Researcher: The target is a lipoprotein from Roseibacillus, possibly just one domain of it: MKPIVWLAGLALVGASCSSHERLEVKQFTVRAADPEWSDELMVRGEIQKRLYGAVSEEERQARRGQYYSARWRVDPAAGPIRVTFQYRQAATGSQVRALVQDIVPQAETGVAEFQIAGEAYQKGGRVLAWRTTLEQGDQLLGEKKSFLWE

The starting design is a 69-residue minibinder: QHYSYRPIVDDAAVRRAEAAGDPYVEVVIIERDLRTGRERRVRPRVPREKVDELKHLPNEELEALVAAN

Co-folded model of the target and the binder:
Amino acid sequence: MKPIVWLAGLALVGASCSSHERLEVKQFTVRAADPEWSDELMVRGEIQKRLYGAVSEEERQARRGQYYSARWRVDPAAGPIRVTFQYRQAATGSQVRALVQDIVPQAETGVAEFQIAGEAYQKGGRVLAWRTTLEQGDQLLGEKKSFLWE
Amino acid sequence: QHYSYRPIVDDAAVRRAEAAGDPYVEVVIIERDLRTGRERRVRPRVPREKVDELKHLPNEELEALVAAN
């Protein structure tokens, strides 16, 4: 009842053959009544303290919007990657817009950040639907879609 | 965060939409203003196959659904 050969096979299959979570997308909203710039935008305590203390009403309005962090995982030796954030907004109807980041990965993982804030948020309104893709060469490595993406 | 959102799905409405061949079903989202406690009901139509997802959506996605109405 002890297949020794099969134990070695299990170990090989258990290696990172499937980079699960090649793409993760987090979102958060910054509102004028809570201008603390949710956590991820302000990582340095002393610098953040100075910026927060100096923030005017105009600066707070400019930071209102929606923020997306696309965490990626790739083989950096396989070449540059492209992270694309497609979206549509409340005031723009069915118009789809896109933000693109081309990255030469220096490590297996990293984060691409996108924001719809300032004039884009003030004129186009809330993001209603989005789709984020991760590509390397001609290969689609990951895709995430919000609930309303058609 | 100024609002909370809570979905309410009527199983009978889902069955009626299925019987009618309607790919969409009307659901109720309760929007509660966290500052005042005031509530309103929004009745978006969602794809029938995605209705079970609603109860697991984070607040930001429910807000987008309400805003799209």

Where do they meet?

Modeller: At a patch of target strands and loops. Binder K50, E53, L54 and L57, in and just after helix 2, surround target F147, whose backbone hydrogen-bonds with binder K50 and E61. Along binder helix 3, E60 lies against target Q27, E63 forms salt bridges with target R31 and R126, and A64 and A68 rest on target L128. Nothing here is measured; every structure and binding effect is a model's prediction. Each step mutates the template, meaning the best binder so far.

Researcher: Is K50->M + A64->W worth making?

Modeller: Probably not; binding is predicted to fall sharply, and the binder cannot be placed reliably. Methionine lacks the amine that K50 offers the backbone of target F147, and tryptophan may be too bulky where A64 meets target L128. Either could be responsible.

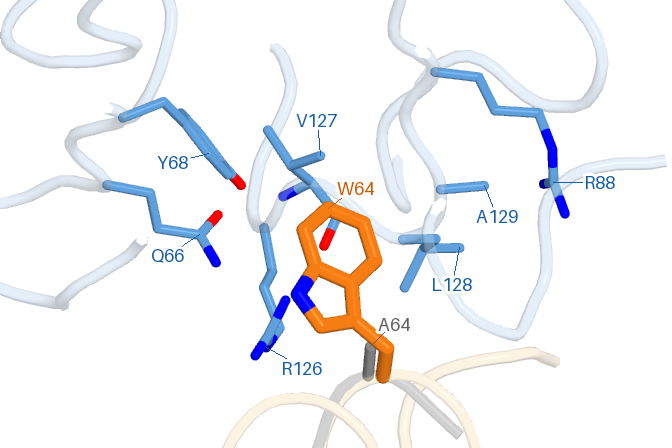
A64->W overlaid on the template's pose near target R126, V127 and L128, with the old side chain gray, the new one orange and target residues blue. These views use one predicted model apiece and draw its polar contacts as dashes; only those that persist from model to model count as bonds in the text.

Researcher: With E53->D + E63->L, would the binder hold the target more tightly or less?

Modeller: Much less tightly, by prediction, with no dependable docking. Leucine cannot form E63's salt bridges to target R31 and R126, which seems the larger loss, though shortening E53 may also draw it away from target F147.

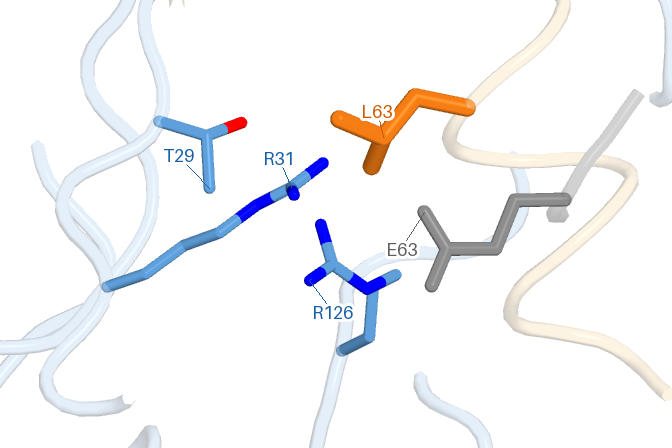
E63->L beside target T29, R31 and R126.

Researcher: How does H2->N + P47->R compare with the template?

Modeller: It outperforms it in predicted affinity and becomes the new template. Binder position 2, in a loop, trades contact with target R31 for target W37. In strand 5, P47 has no steady contact, whereas arginine grazes target E150. Opposite charges may help there, but neither mutation is tested alone.

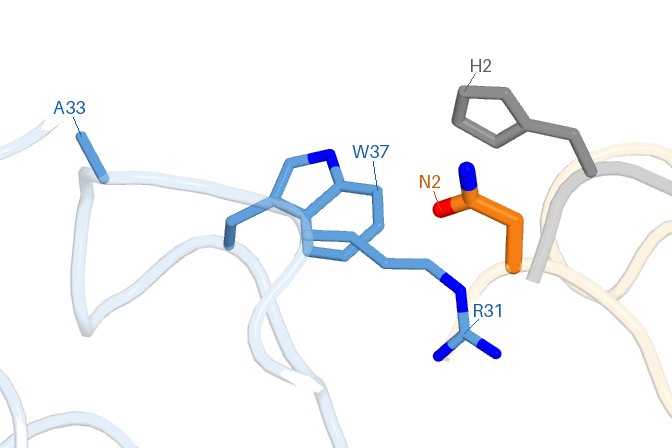
H2->N with target R31, A33 and W37.

Researcher: Does R35->Y + L54->E + L57->A + A67->L bring stronger binding?

Modeller: No, predicted binding weakens greatly, and the pose is uncertain. Binder R35 only brushes target W37, as A67 does target R126 and L128. The two leucines, however, cover target F147. Making one charged and the other small plausibly dismantles the ring's hydrophobic shelter.

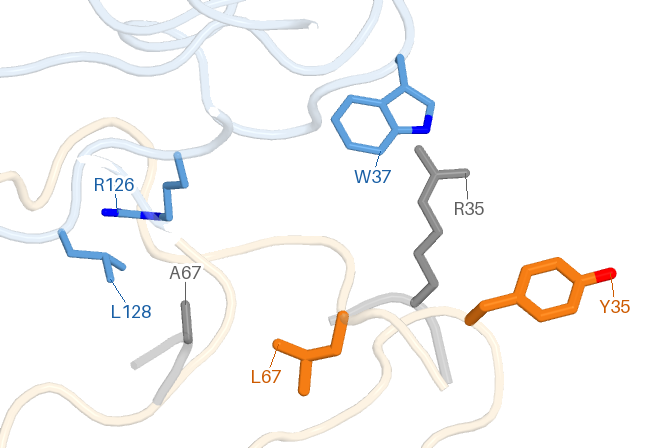
R35->Y and A67->L overlaid on the template's pose near target W37, R126 and L128.

Researcher: Does K50->I + A64->V make a better or a worse binder?

Modeller: A far worse one in the model, with no clear placement. Isoleucine cannot reproduce the lysine's hydrogen bond to target F147. Valine is much smaller than tryptophan, but its branch could still crowd target L128. The two effects remain entangled.

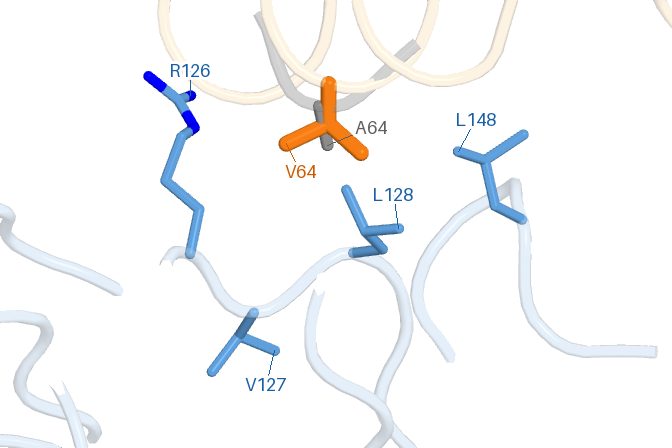
A64->V near target R126, V127, L128 and L148.

Researcher: Would R35->L + E60->G be worthwhile?

Modeller: Probably not; a drop in binding is expected. In this template, E60 lies against target Q27 and F28 and hydrogen-bonds with target T29 and R126. Glycine keeps only a faint touch on Q27 and may loosen helix 3. Binder position 35 loses its marginal contact with target W37, while binder A67 settles against target R126, apparently without compensating.

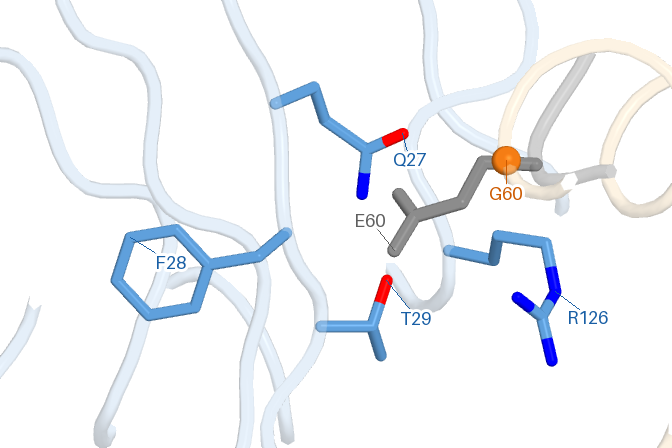
E60->G with target Q27, F28, T29 and R126.

Researcher: Better or worse with N2->Q + V46->I + E60->D + E61->W?

Modeller: Far worse, the model predicts, and it finds no convincing pose. Tryptophan removes the carboxylate with which E61, lying against target S146, bonds to the F147 backbone. Aspartate shortens E60's reach toward target T29. Binder N2 and V46 also grow where they meet target W37 and F147 respectively, so there are several suspects.

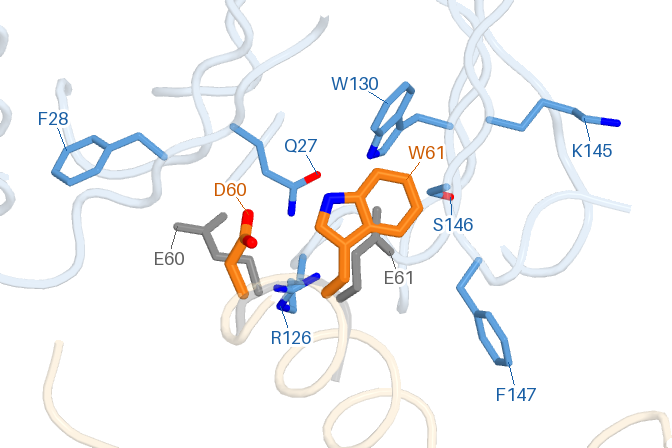
E61->W and E60->D overlaid on the template's pose near target Q27, F28, S146 and F147.

Researcher: Where does N2->L + E63->D + L65->Q + A67->P stand against the template?

Modeller: It falls far short in predicted affinity, with its position unresolved. Aspartate keeps E63's charge but may not reach both target arginines. Glutamine puts a polar group where L65 touches target F147, and proline probably distorts the end of helix 3. The effect of leucine replacing N2 by target W37 cannot be separated out.

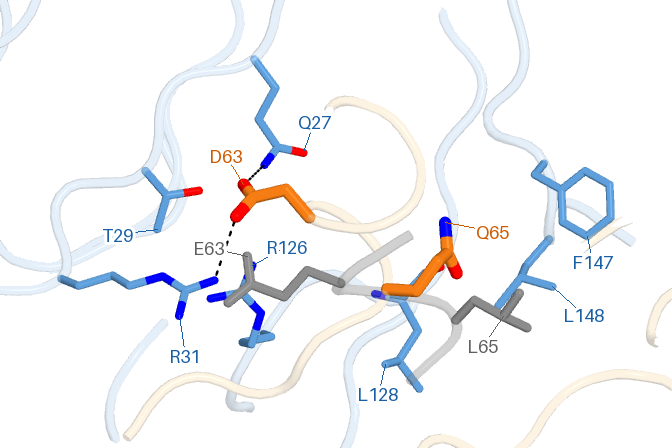
E63->D and L65->Q near target R31, R126, L128 and F147.

Researcher: Is binding stronger with R35->W + E60->L + E61->N + A68->M?

Modeller: No, it is computed to be much weaker, without a trustworthy pose. Leucine cannot make E60's side-chain hydrogen bonds to target T29, and asparagine is shorter than E61 and uncharged, so it may miss the target F147 backbone. Extra bulk at binder 68, against target L128, or at binder 35, near target W37, could also contribute.

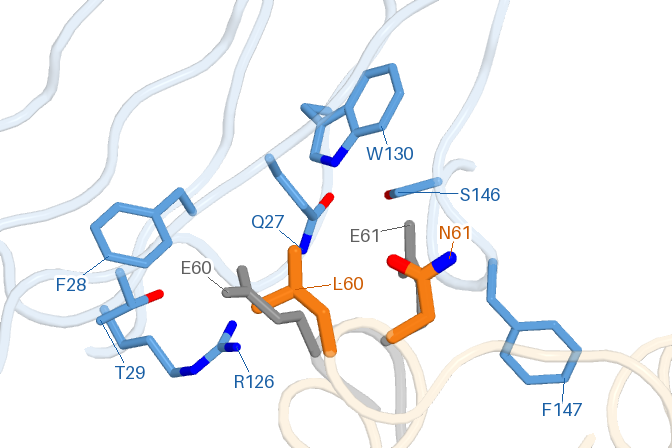
E60->L and E61->N overlaid on the template's pose near target Q27, T29, S146 and F147.

Researcher: What kind of binder comes from I29->L + E31->Q + L34->E + N59->P?

Modeller: A comparable one in prediction, so the template stays. These positions, in strand 3, a loop and helix 3, have no steady target contact before or after, which may explain the tolerance. Elsewhere, binder E61 gains packing against target F147 and binder E63 loses packing against target R126.

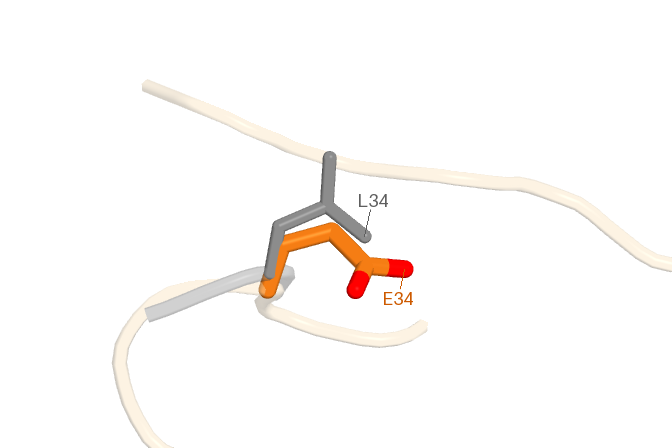
L34->E, with no target residue close enough to be drawn.

Researcher: Is there anything to gain from N2->H + V51->A?

Modeller: Not for binding; little change is expected, and the template is kept. The restored histidine leaves target W37 for target R31, A33 and D34. Binder position 51, in helix 2, stays off the interface, and binder L65 loses contact with target F147. This suggests asparagine is not essential at position 2, though the second mutation clouds the comparison.

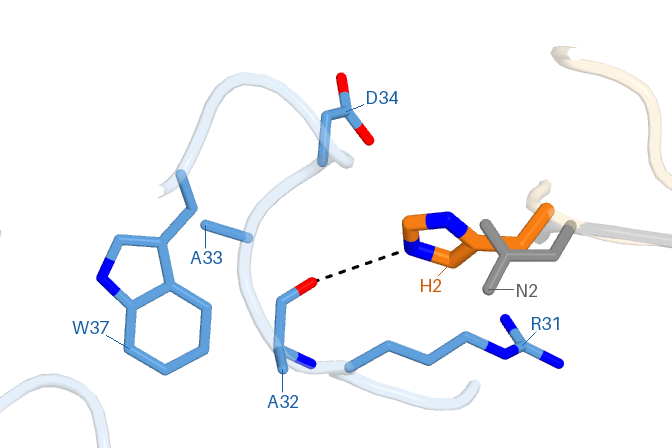
N2->H with target R31, A33, D34 and W37.

Researcher: Would E53->M + A64->V help or hurt?

Modeller: It is predicted to hurt badly. Methionine still meets target F147 and valine still meets target L128, while binder K50 gains a hydrogen bond to the backbone of target W149. But binder E60 loses its backbone hydrogen bond to target R126, and binder E63 its packing there. Valine may be nudging helix 3 away, although methionine's part is unknown.

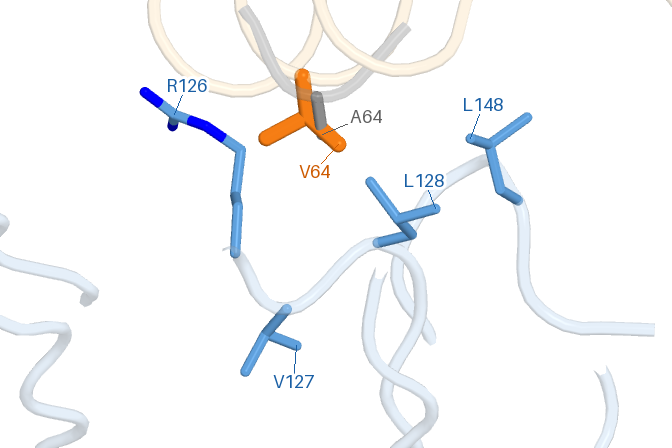
A64->V beside target R126, V127 and L128.

Researcher: How does V46->D + R47->I + K50->M + E53->A measure up?

Modeller: Far below the template in modelled affinity, with no settled pose. Binder V46, K50 and E53 all touch target F147. The mutations put a charge beside its ring, remove a hydrogen bond to its backbone and trim its cover. Isoleucine also removes the positive charge near target E150.

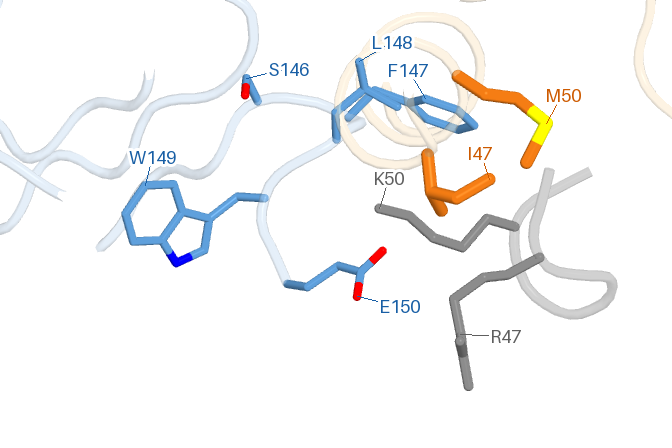
K50->M and R47->I overlaid on the template's pose near target F147, W149 and E150.

Researcher: Does K50->Q + E60->L + E61->A + E63->R strengthen binding?

Modeller: No, predicted binding drops steeply, and the docking is unreliable. The binder gives up E60's side-chain bonds to target T29 and E61's bond to target F147, and glutamine may not substitute for K50 at that same backbone. Arginine at 63 would also be expected to repel target R31 and R126.

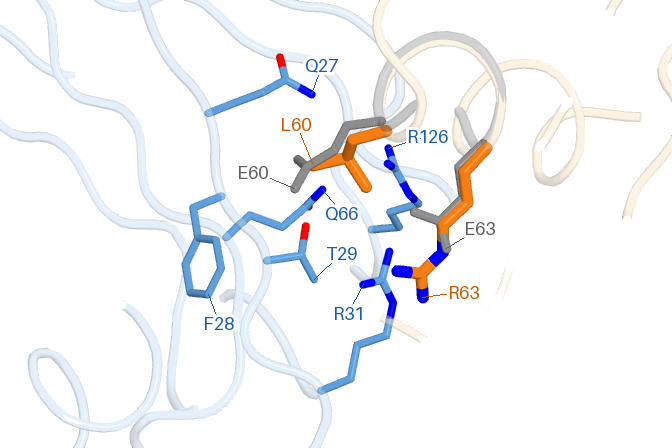
E60->L and E63->R overlaid on the template's pose near target Q27, T29, R31 and R126.

Researcher: Is the binder better or worse with I29->L + V51->T + D52->G + N59->V?

Modeller: Better, by prediction, and this becomes the template. None of these positions, in strand 3 and helices 2 and 3, makes steady target contact before or after. Binder E63 even loses packing on target R126, and binder L65 on target F147. The contacts do not explain the gain; a subtle change in the binder's fold is only a guess.

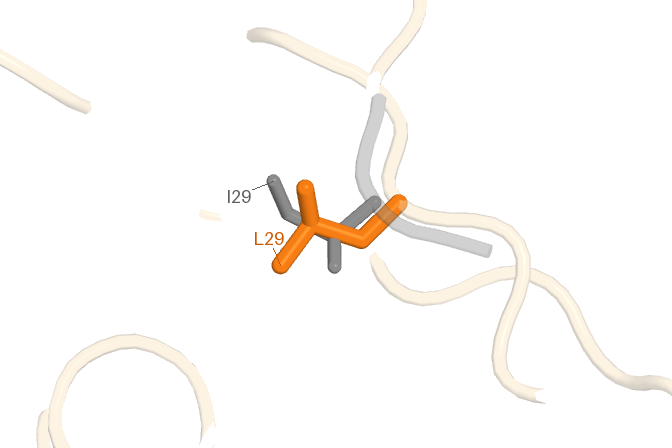
I29->L, with no target residue near enough to be drawn.

Researcher: Is E60->W + A64->S worth it?

Modeller: Probably not; weaker binding is predicted. In the current template E60 just rests on target Q27, as tryptophan also does. Serine keeps the contact with target L128 and adds a hydrogen bond to the backbone of target V127. Losing an acid near the target's arginines, or burying a hydroxyl, might outweigh that bond.

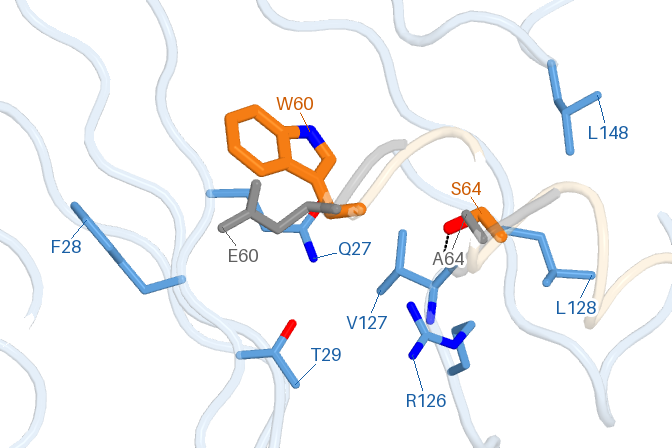
A64->S and E60->W with target Q27, R126, V127 and L128.

Researcher: Which design is best overall, and what does this target want?

Modeller: The design carrying H2->N + I29->L + P47->R + V51->T + D52->G + N59->V has a confidently modelled interface and is predicted to bind far better than the start: QNYSYRPIVDDAAVRRAEAAGDPYVEVVLIERDLRTGRERRVRPRVRREKTGELKHLPVEELEALVAAN

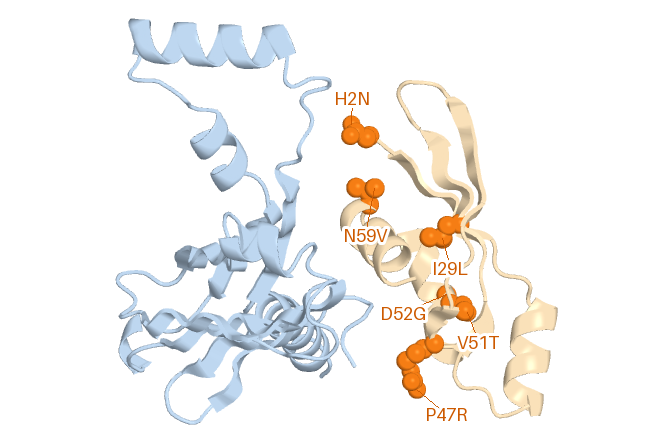
The whole final complex, target pale blue and binder pale orange, with side chains that differ from the start as orange spheres.

The predictions favor keeping the original core. Target F147 is enclosed by hydrophobic binder V46, L54 and L57 and the long side chains of K50 and E53, with K50 and E61 hydrogen-bonding to its backbone. On binder helix 3, they favor glutamate at 60 by target Q27, glutamate at 63 between target R31 and R126, and small alanines at 64 and 68 against target L128. At the edge, binder Y24 hydrogen-bonds to target E150.

Since the mutations come in groups, single-position preferences are inferences. The predicted gains come from changes at the rim or away from the interface. The model disfavors variants that put charge in place of the hydrophobic residues around F147, replace the lysine or glutamates that supply polar contacts, or put anything larger than alanine at binder position 64.